# Substitutions in a minibinder against MJ0746

The target is the uncharacterized protein MJ0746 from Methanocaldococcus jannaschii.

Target sequence: MELDLINEHKIGVTKGTELEKEVQANFEGECKEVGLYLAMARQAQREGLPEVAEVLIRIAMEEAQHAAHFAEMNGLISENLKENIEMMLKGECMANKEKKAAATKAKELGIDPAHDFFDESSRDEARHAKMLKGILDRYFK

Starting binder sequence: GFEGLTRRERRREAIRKYFEIRRLLDQAERTVDYWMMSVGNPRRERRLIRRLERLARRIDRVIRELNELFPLLAYLMYPHLRELERMLRMMEQ

All structures and effects on binding are model predictions, and none has been measured.

## I15R/D33E/W35F

The binder variant I15R/D33E/W35F scores far below the starting design, which remains the incumbent. Originally, I15 rests against target G48 and P50, D33 forms a salt bridge with target R127, and W35 lies against target R138. The variant cannot be placed reliably, so its contacts are unknown. Arginine may suit the nonpolar site of I15 poorly, but no substitution is isolated.

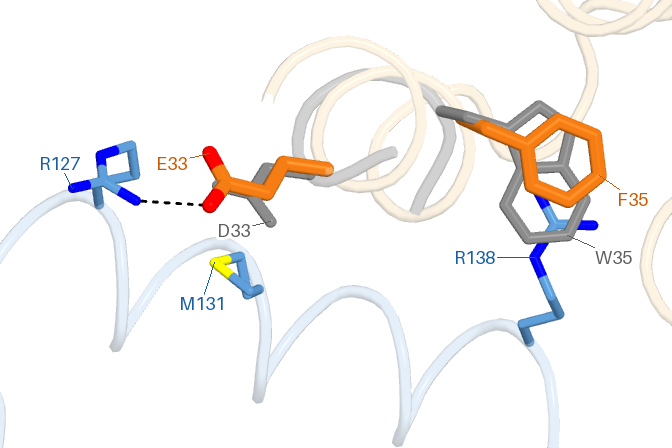
Binder D33E/W35F with target R127, M131 and R138, showing old side chains in gray, new ones in orange and target residues in blue. Here and below, any dashes link polar atoms that lie close in one sampled model; the text counts only contacts that most of the models share.

## F70N/Y78R

With F70N/Y78R, predicted binding is essentially unchanged, and the incumbent stays. Binder loop residue 70 trades packing against target E51 for a hydrogen bond to it, possibly an even exchange. Position 78 in helix 3 has no persistent target contact with either side chain. Elsewhere, binder M37 loses contact with target M131.

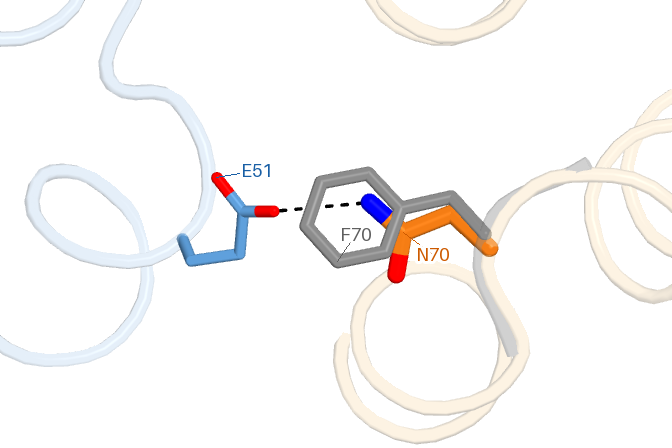
Binder F70N beside target E51.

## D26F/F70N

D26F/F70N scores about level with the incumbent and is not retained. N70 again hydrogen-bonds to target E51, while position 26 in helix 1 stays off the interface. Binder L76 gains a backbone hydrogen bond with target R58, and binder D33 loses its packing against target R127, with no evident net effect.

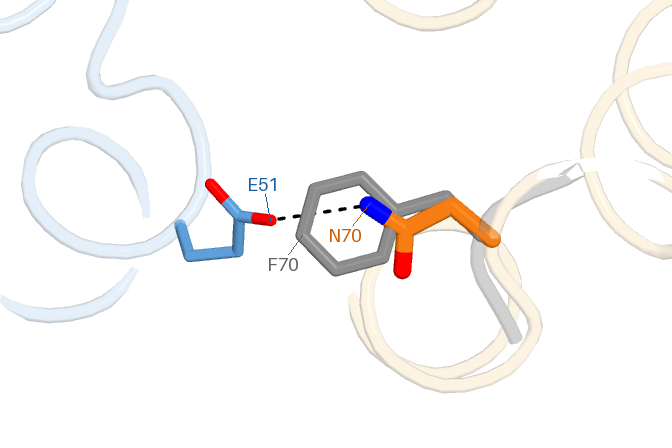
The binder's F70N substitution with target E51.

## R22W/D33M

R22W/D33M is predicted to destabilize the complex greatly and is discarded. Two salt bridges from helix 1 disappear: W22 offers target E54 only a hydrogen bond, and M33 touches target R127 and M131 without a complementary charge. Binder M36 gains contacts, while R30 and M37 lose some. The missing charge pairs are a likely cause, although their contributions cannot be separated.

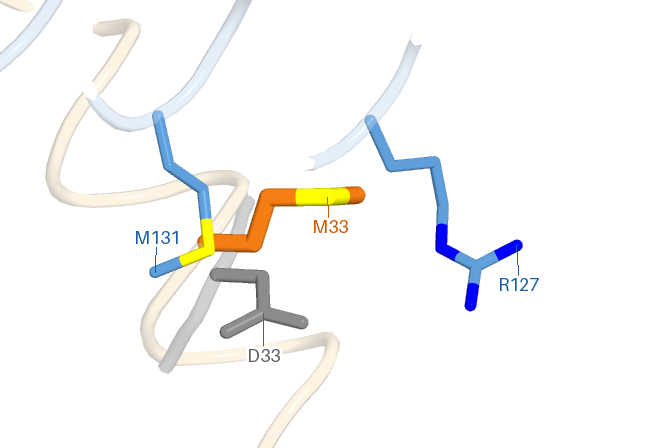
Binder D33M with target R127 and M131.

## L5F/S38A

L5F/S38A makes no appreciable difference to predicted binding, leaving the incumbent in place. Loop position 5 has no lasting target contact before or after, and residue 38 only grazes target R138 as either serine or alanine. The serine hydroxyl appears dispensable.

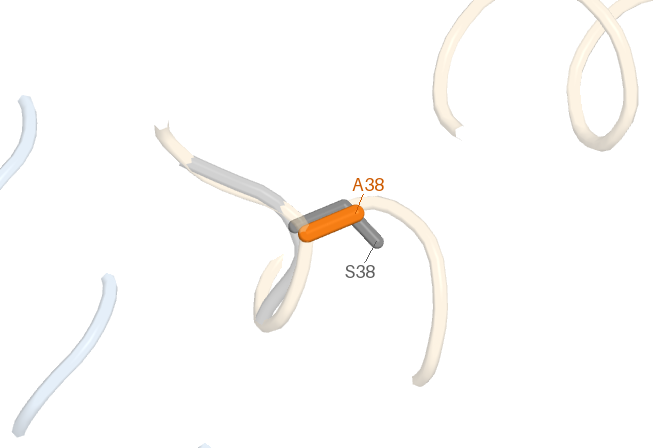
Binder S38A, with no target residue near enough to draw.

## A56I/F70N

A56I/F70N scores slightly above the starting design and becomes the incumbent. The N70 amide hydrogen-bonds to target E51 in place of phenylalanine packing, while I56 in helix 2 does not engage the target. Because both earlier variants containing F70N are neutral, the larger side chain at 56 may help, perhaps within the binder's own fold. The interface contacts do not explain the gain.

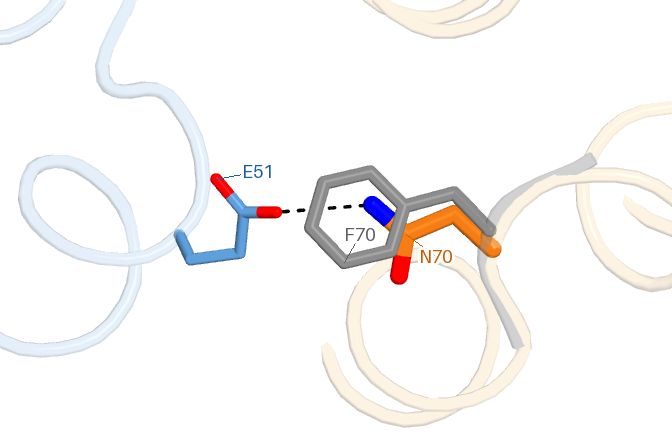
Target E51 and the binder substitution F70N.

## R11H/R22H/W35Y

Predicted binding is much weaker for R11H/R22H/W35Y, and the incumbent stands. R11 donates a hydrogen bond to the backbone of target G48 and pairs with target E51, whereas the shorter, mostly neutral H11 only brushes that glycine. H22 reduces the salt bridge with target E54 to a hydrogen bond. Y35 preserves the contacts with target R138, but binder M36 loses target M131 and I135. Removing the two arginines plausibly accounts for much of the decline.

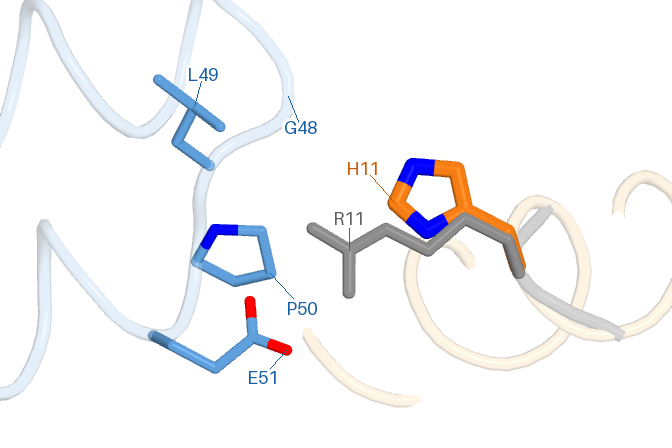
Binder R11H with target G48, L49, P50 and E51.

## D26F/S38A

D26F/S38A scores much like the incumbent and is not carried forward. Position 26 again makes no sustained target contact, and position 38 remains at the fringe of target R138. Binder V39 loses its contact with target D137 at no apparent cost.

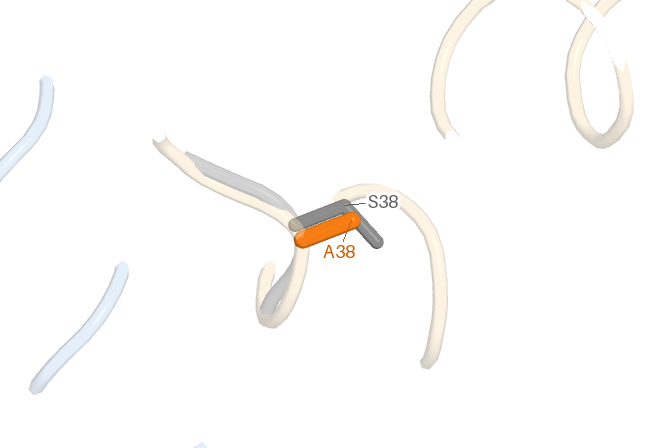
The binder's S38A substitution, with no target residue in drawing range.

## R44M/N70F/E92R

R44M/N70F/E92R leaves the predicted stability of the complex about the same, so the incumbent keeps N70. Positions 44 and 92 lie outside the interface. Restoring F70 exchanges the hydrogen bond to target E51 for packing, further suggesting that either interaction serves at this loop position.

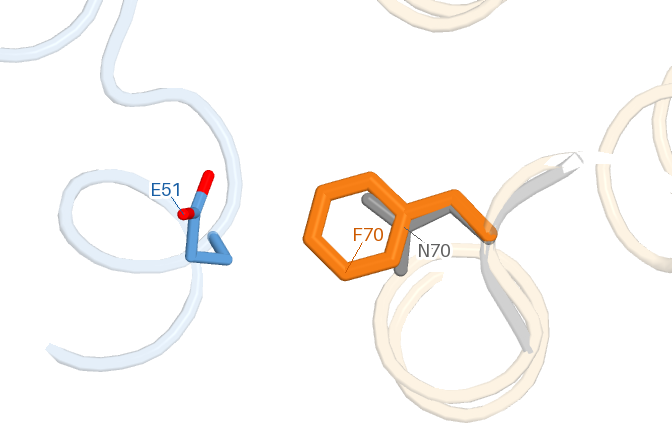
Binder N70F beside target E51.

## I15H/V39Q

I15H/V39Q scores far below the incumbent and is dropped. H15 gives up the isoleucine's fit against target G48 and P50 and scarcely reaches target Q45. Nearby, binder R11 loses its hydrogen bond and salt bridge, and binder Y18 loses packing against target Q45. Q39 keeps target D137 and R138 but loses target G134. The cluster of losses suggests that an aliphatic residue at 15 helps seat its neighbors, though V39Q may also contribute.

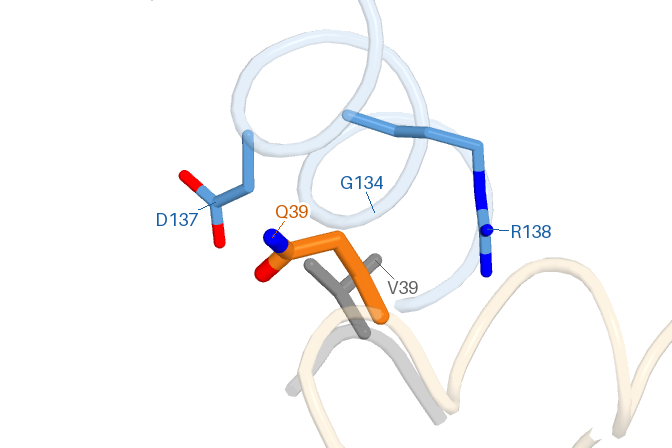
Binder V39Q with target G134, D137 and R138.

## R11V/Y18R/L73K

For R11V/Y18R/L73K, predicted binding is far weaker, and the incumbent is kept. No dependable bound arrangement emerges, so only the old contacts offer clues. Y18 hydrogen-bonds to target Q45 and E54 and, together with L73, covers target P50. Flexible, charged side chains probably replace that nonpolar cover poorly, and valine cannot reproduce the salt bridge from R11 to target E51.

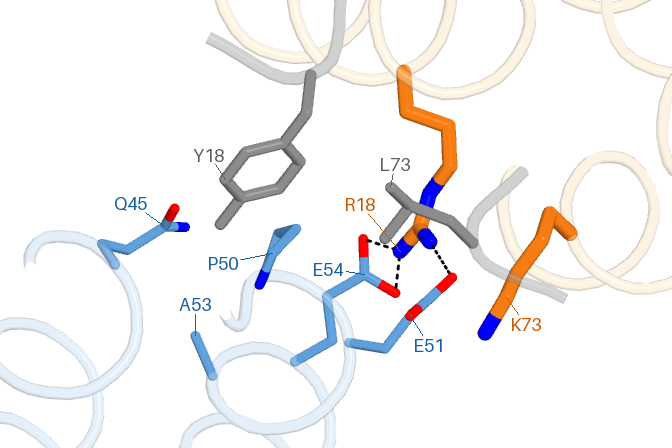
Binder Y18R/L73K with target Q45, P50, E51, A53 and E54.

## R11M/L76H

R11M/L76H is predicted to destabilize the complex severely and is set aside. Methionine lacks arginine's charge and side-chain hydrogen-bond donors, and M11 holds neither target G48 nor E51. H76 still meets target E54 but loses the leucine's contact with target E51, and packing shifts around binder M36, M37 and V39. Both substitutions withdraw a partner from target E51, which may underlie the loss.

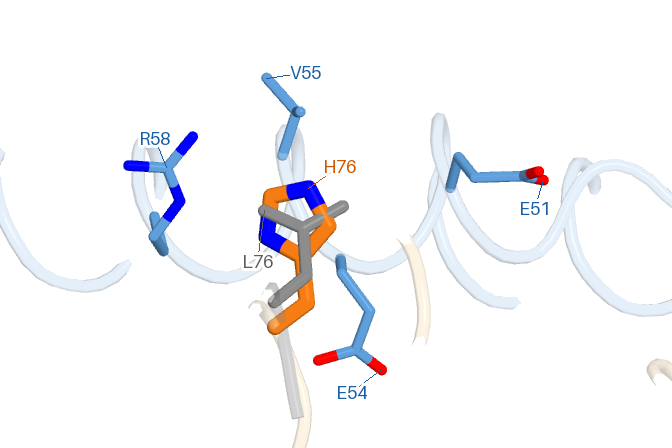
Binder L76H with target E51, E54, V55 and R58.

## R30W/S38D

R30W/S38D scores below the incumbent and is not adopted. W30 keeps contact with target R127 while removing a close approach of positive charges, and D38 remains marginal to target R138. Both changes might look electrostatically favorable, and the contacts do not account for the decline.

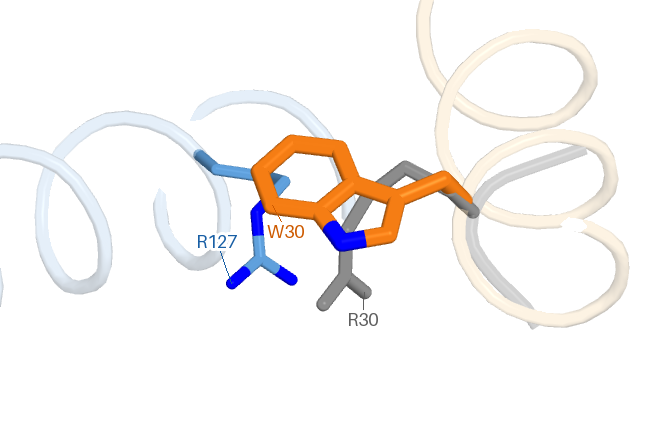
Binder R30W beside target R127.

## M37I/S38A/E68Q

Predicted binding is stronger with M37I/S38A/E68Q, which becomes the incumbent. I37 lies against target K130 and M131 as methionine does, A38 hardly reaches target R138, and Q68 is off the interface. Binder V39 loses contact with target G134. Since S38A appears in two neutral variants, M37I and E68Q are the likelier contributors. The less flexible isoleucine might fit at a lower entropic cost, but no new contact explains the gain.

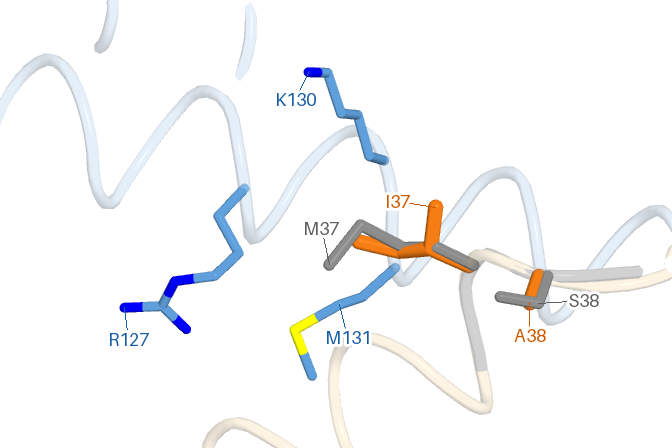
Binder M37I/S38A with target R127, K130 and M131.

## D33I/M36W/E45D

D33I/M36W/E45D scores far below the incumbent and is rejected. Its placement on the target is too uncertain to assign contacts. Isoleucine cannot maintain the D33 salt bridge with target R127, and the shorter D45 may fail to reach target R138 as E45 does. Tryptophan may also be too bulky for the site of M36 against target M131 and I135. Any of these could be responsible.

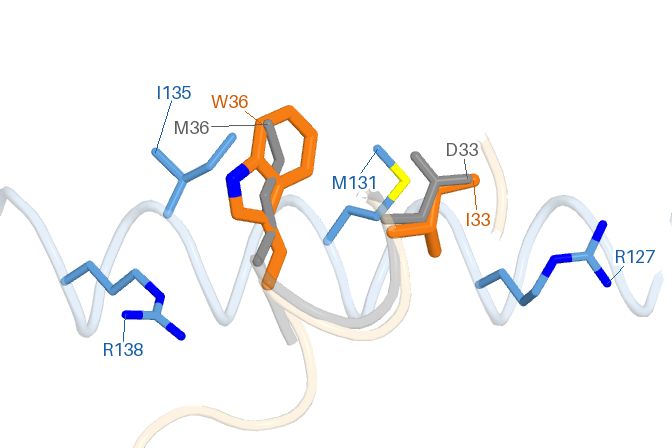
Binder D33I/M36W with target R127, M131, I135 and R138.

## E29D/Y78R

E29D/Y78R is predicted to stabilize the complex slightly, and both substitutions enter the incumbent. One shortens an acidic side chain in helix 1, and the other adds a positive charge to helix 3. Neither position contacts the target consistently, before or after, so the small gain is unexplained. Y78R also occurs in the neutral F70N/Y78R variant, which cautions against crediting it alone.

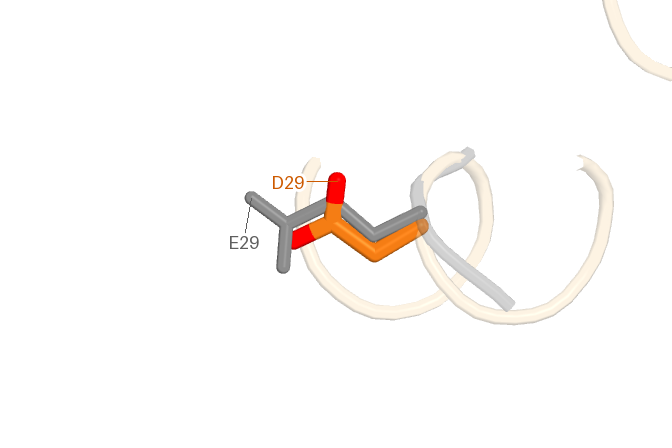
Binder E29D, with no target residue close enough to show.

## R30E/V39S/H80R

With R30E/V39S/H80R, predicted binding is much weaker, and the incumbent is unchanged. E30 could in principle pair with target R127 but instead loses contact with it. The small, polar S39 only skims target G134, D137 and R138. R80 forfeits the histidine's hydrogen bond to target E54, while binder L76 and M77 lose contact with target E51 and E54, respectively. Looser packing at several sites probably outweighs any benefit from complementary charge.

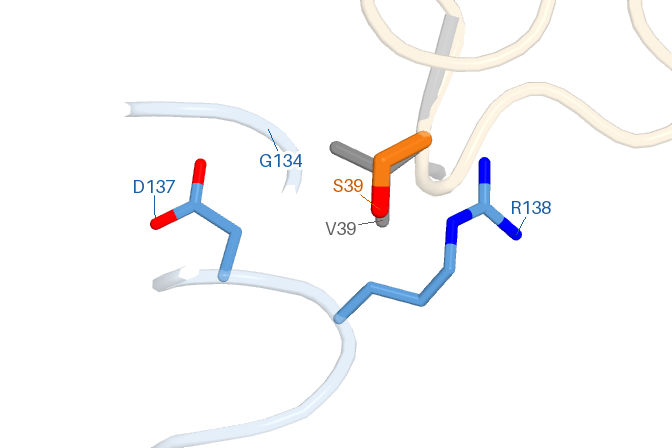
Binder V39S with target G134, D137 and R138.

## N41D/R44E

N41D/R44E scores on a par with the incumbent and is not kept. Loop position 41 and helix 2 position 44 both become acidic without engaging the target. Binder M36 picks up a contact with target Y139, to no discernible advantage.

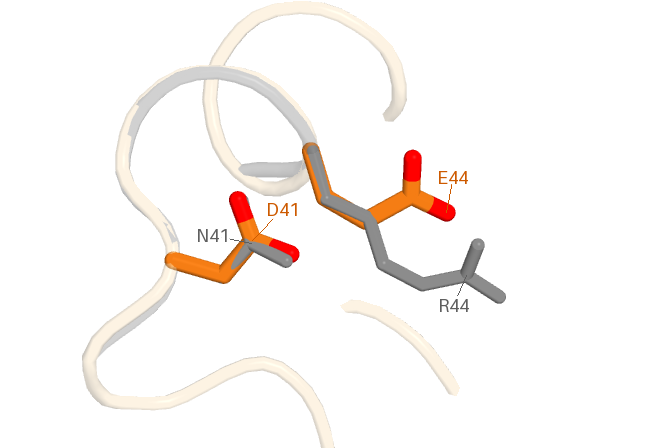
Binder N41D/R44E, with no target residue near enough to show.

## Final design: E29D/M37I/S38A/A56I/E68Q/F70N/Y78R

The best design combines A56I/F70N, M37I/S38A/E68Q and E29D/Y78R. It scores far above the starting design, and its confidently predicted interface preserves nearly all the original interactions.

Final binder sequence: GFEGLTRRERRREAIRKYFEIRRLLDQADRTVDYWMIAVGNPRRERRLIRRLERLIRRIDRVIRELNQLNPLLAYLMRPHLRELERMLRMMEQ

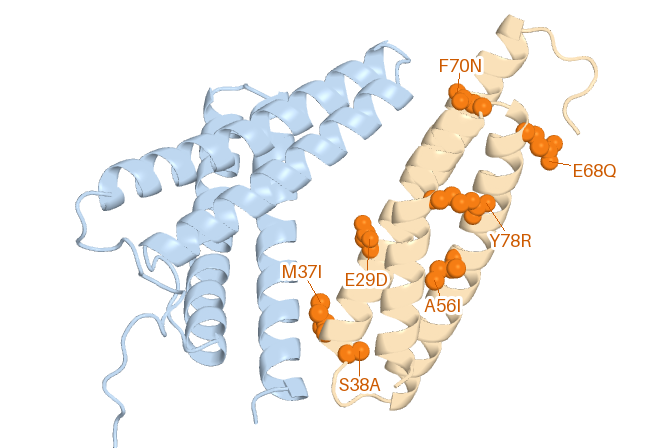
The final complex, with the target in pale blue, the binder in pale orange and side chains that differ from the start as orange spheres.

## What the predictions favor

The predictions favor a binder that spans two target patches. At the first, binder R11 and R22 supply long, positive side chains for target E51 and E54. Aliphatic I15 and L73 and aromatic Y18 cover target P50, with the tyrosine also hydrogen-bonding to target Q45 and E54. Binder F19, L76 and M77 extend the packing, and H80 adds a hydrogen bond to target E54.

At the second patch the charges are reversed: acidic binder D33 and E45 pair with target R127 and R138. Hydrophobic binder W35, M36, I37 and V39 lie along the target helix bearing K130, M131, I135 and R138. Binder R30 is worth retaining despite its like-charged neighbor, since both variants that replace it score lower.

Binder position 70 accepts asparagine or phenylalanine, position 38 accepts serine or alanine, and the tested positions outside the interface are tolerant. The predictions disfavor variants that remove salt bridges or put polar or charged residues at binder positions 15, 39, 73 or 76, as well as those carrying Y18R or M36W. Because every variant combines substitutions, these preferences for individual positions remain inferences.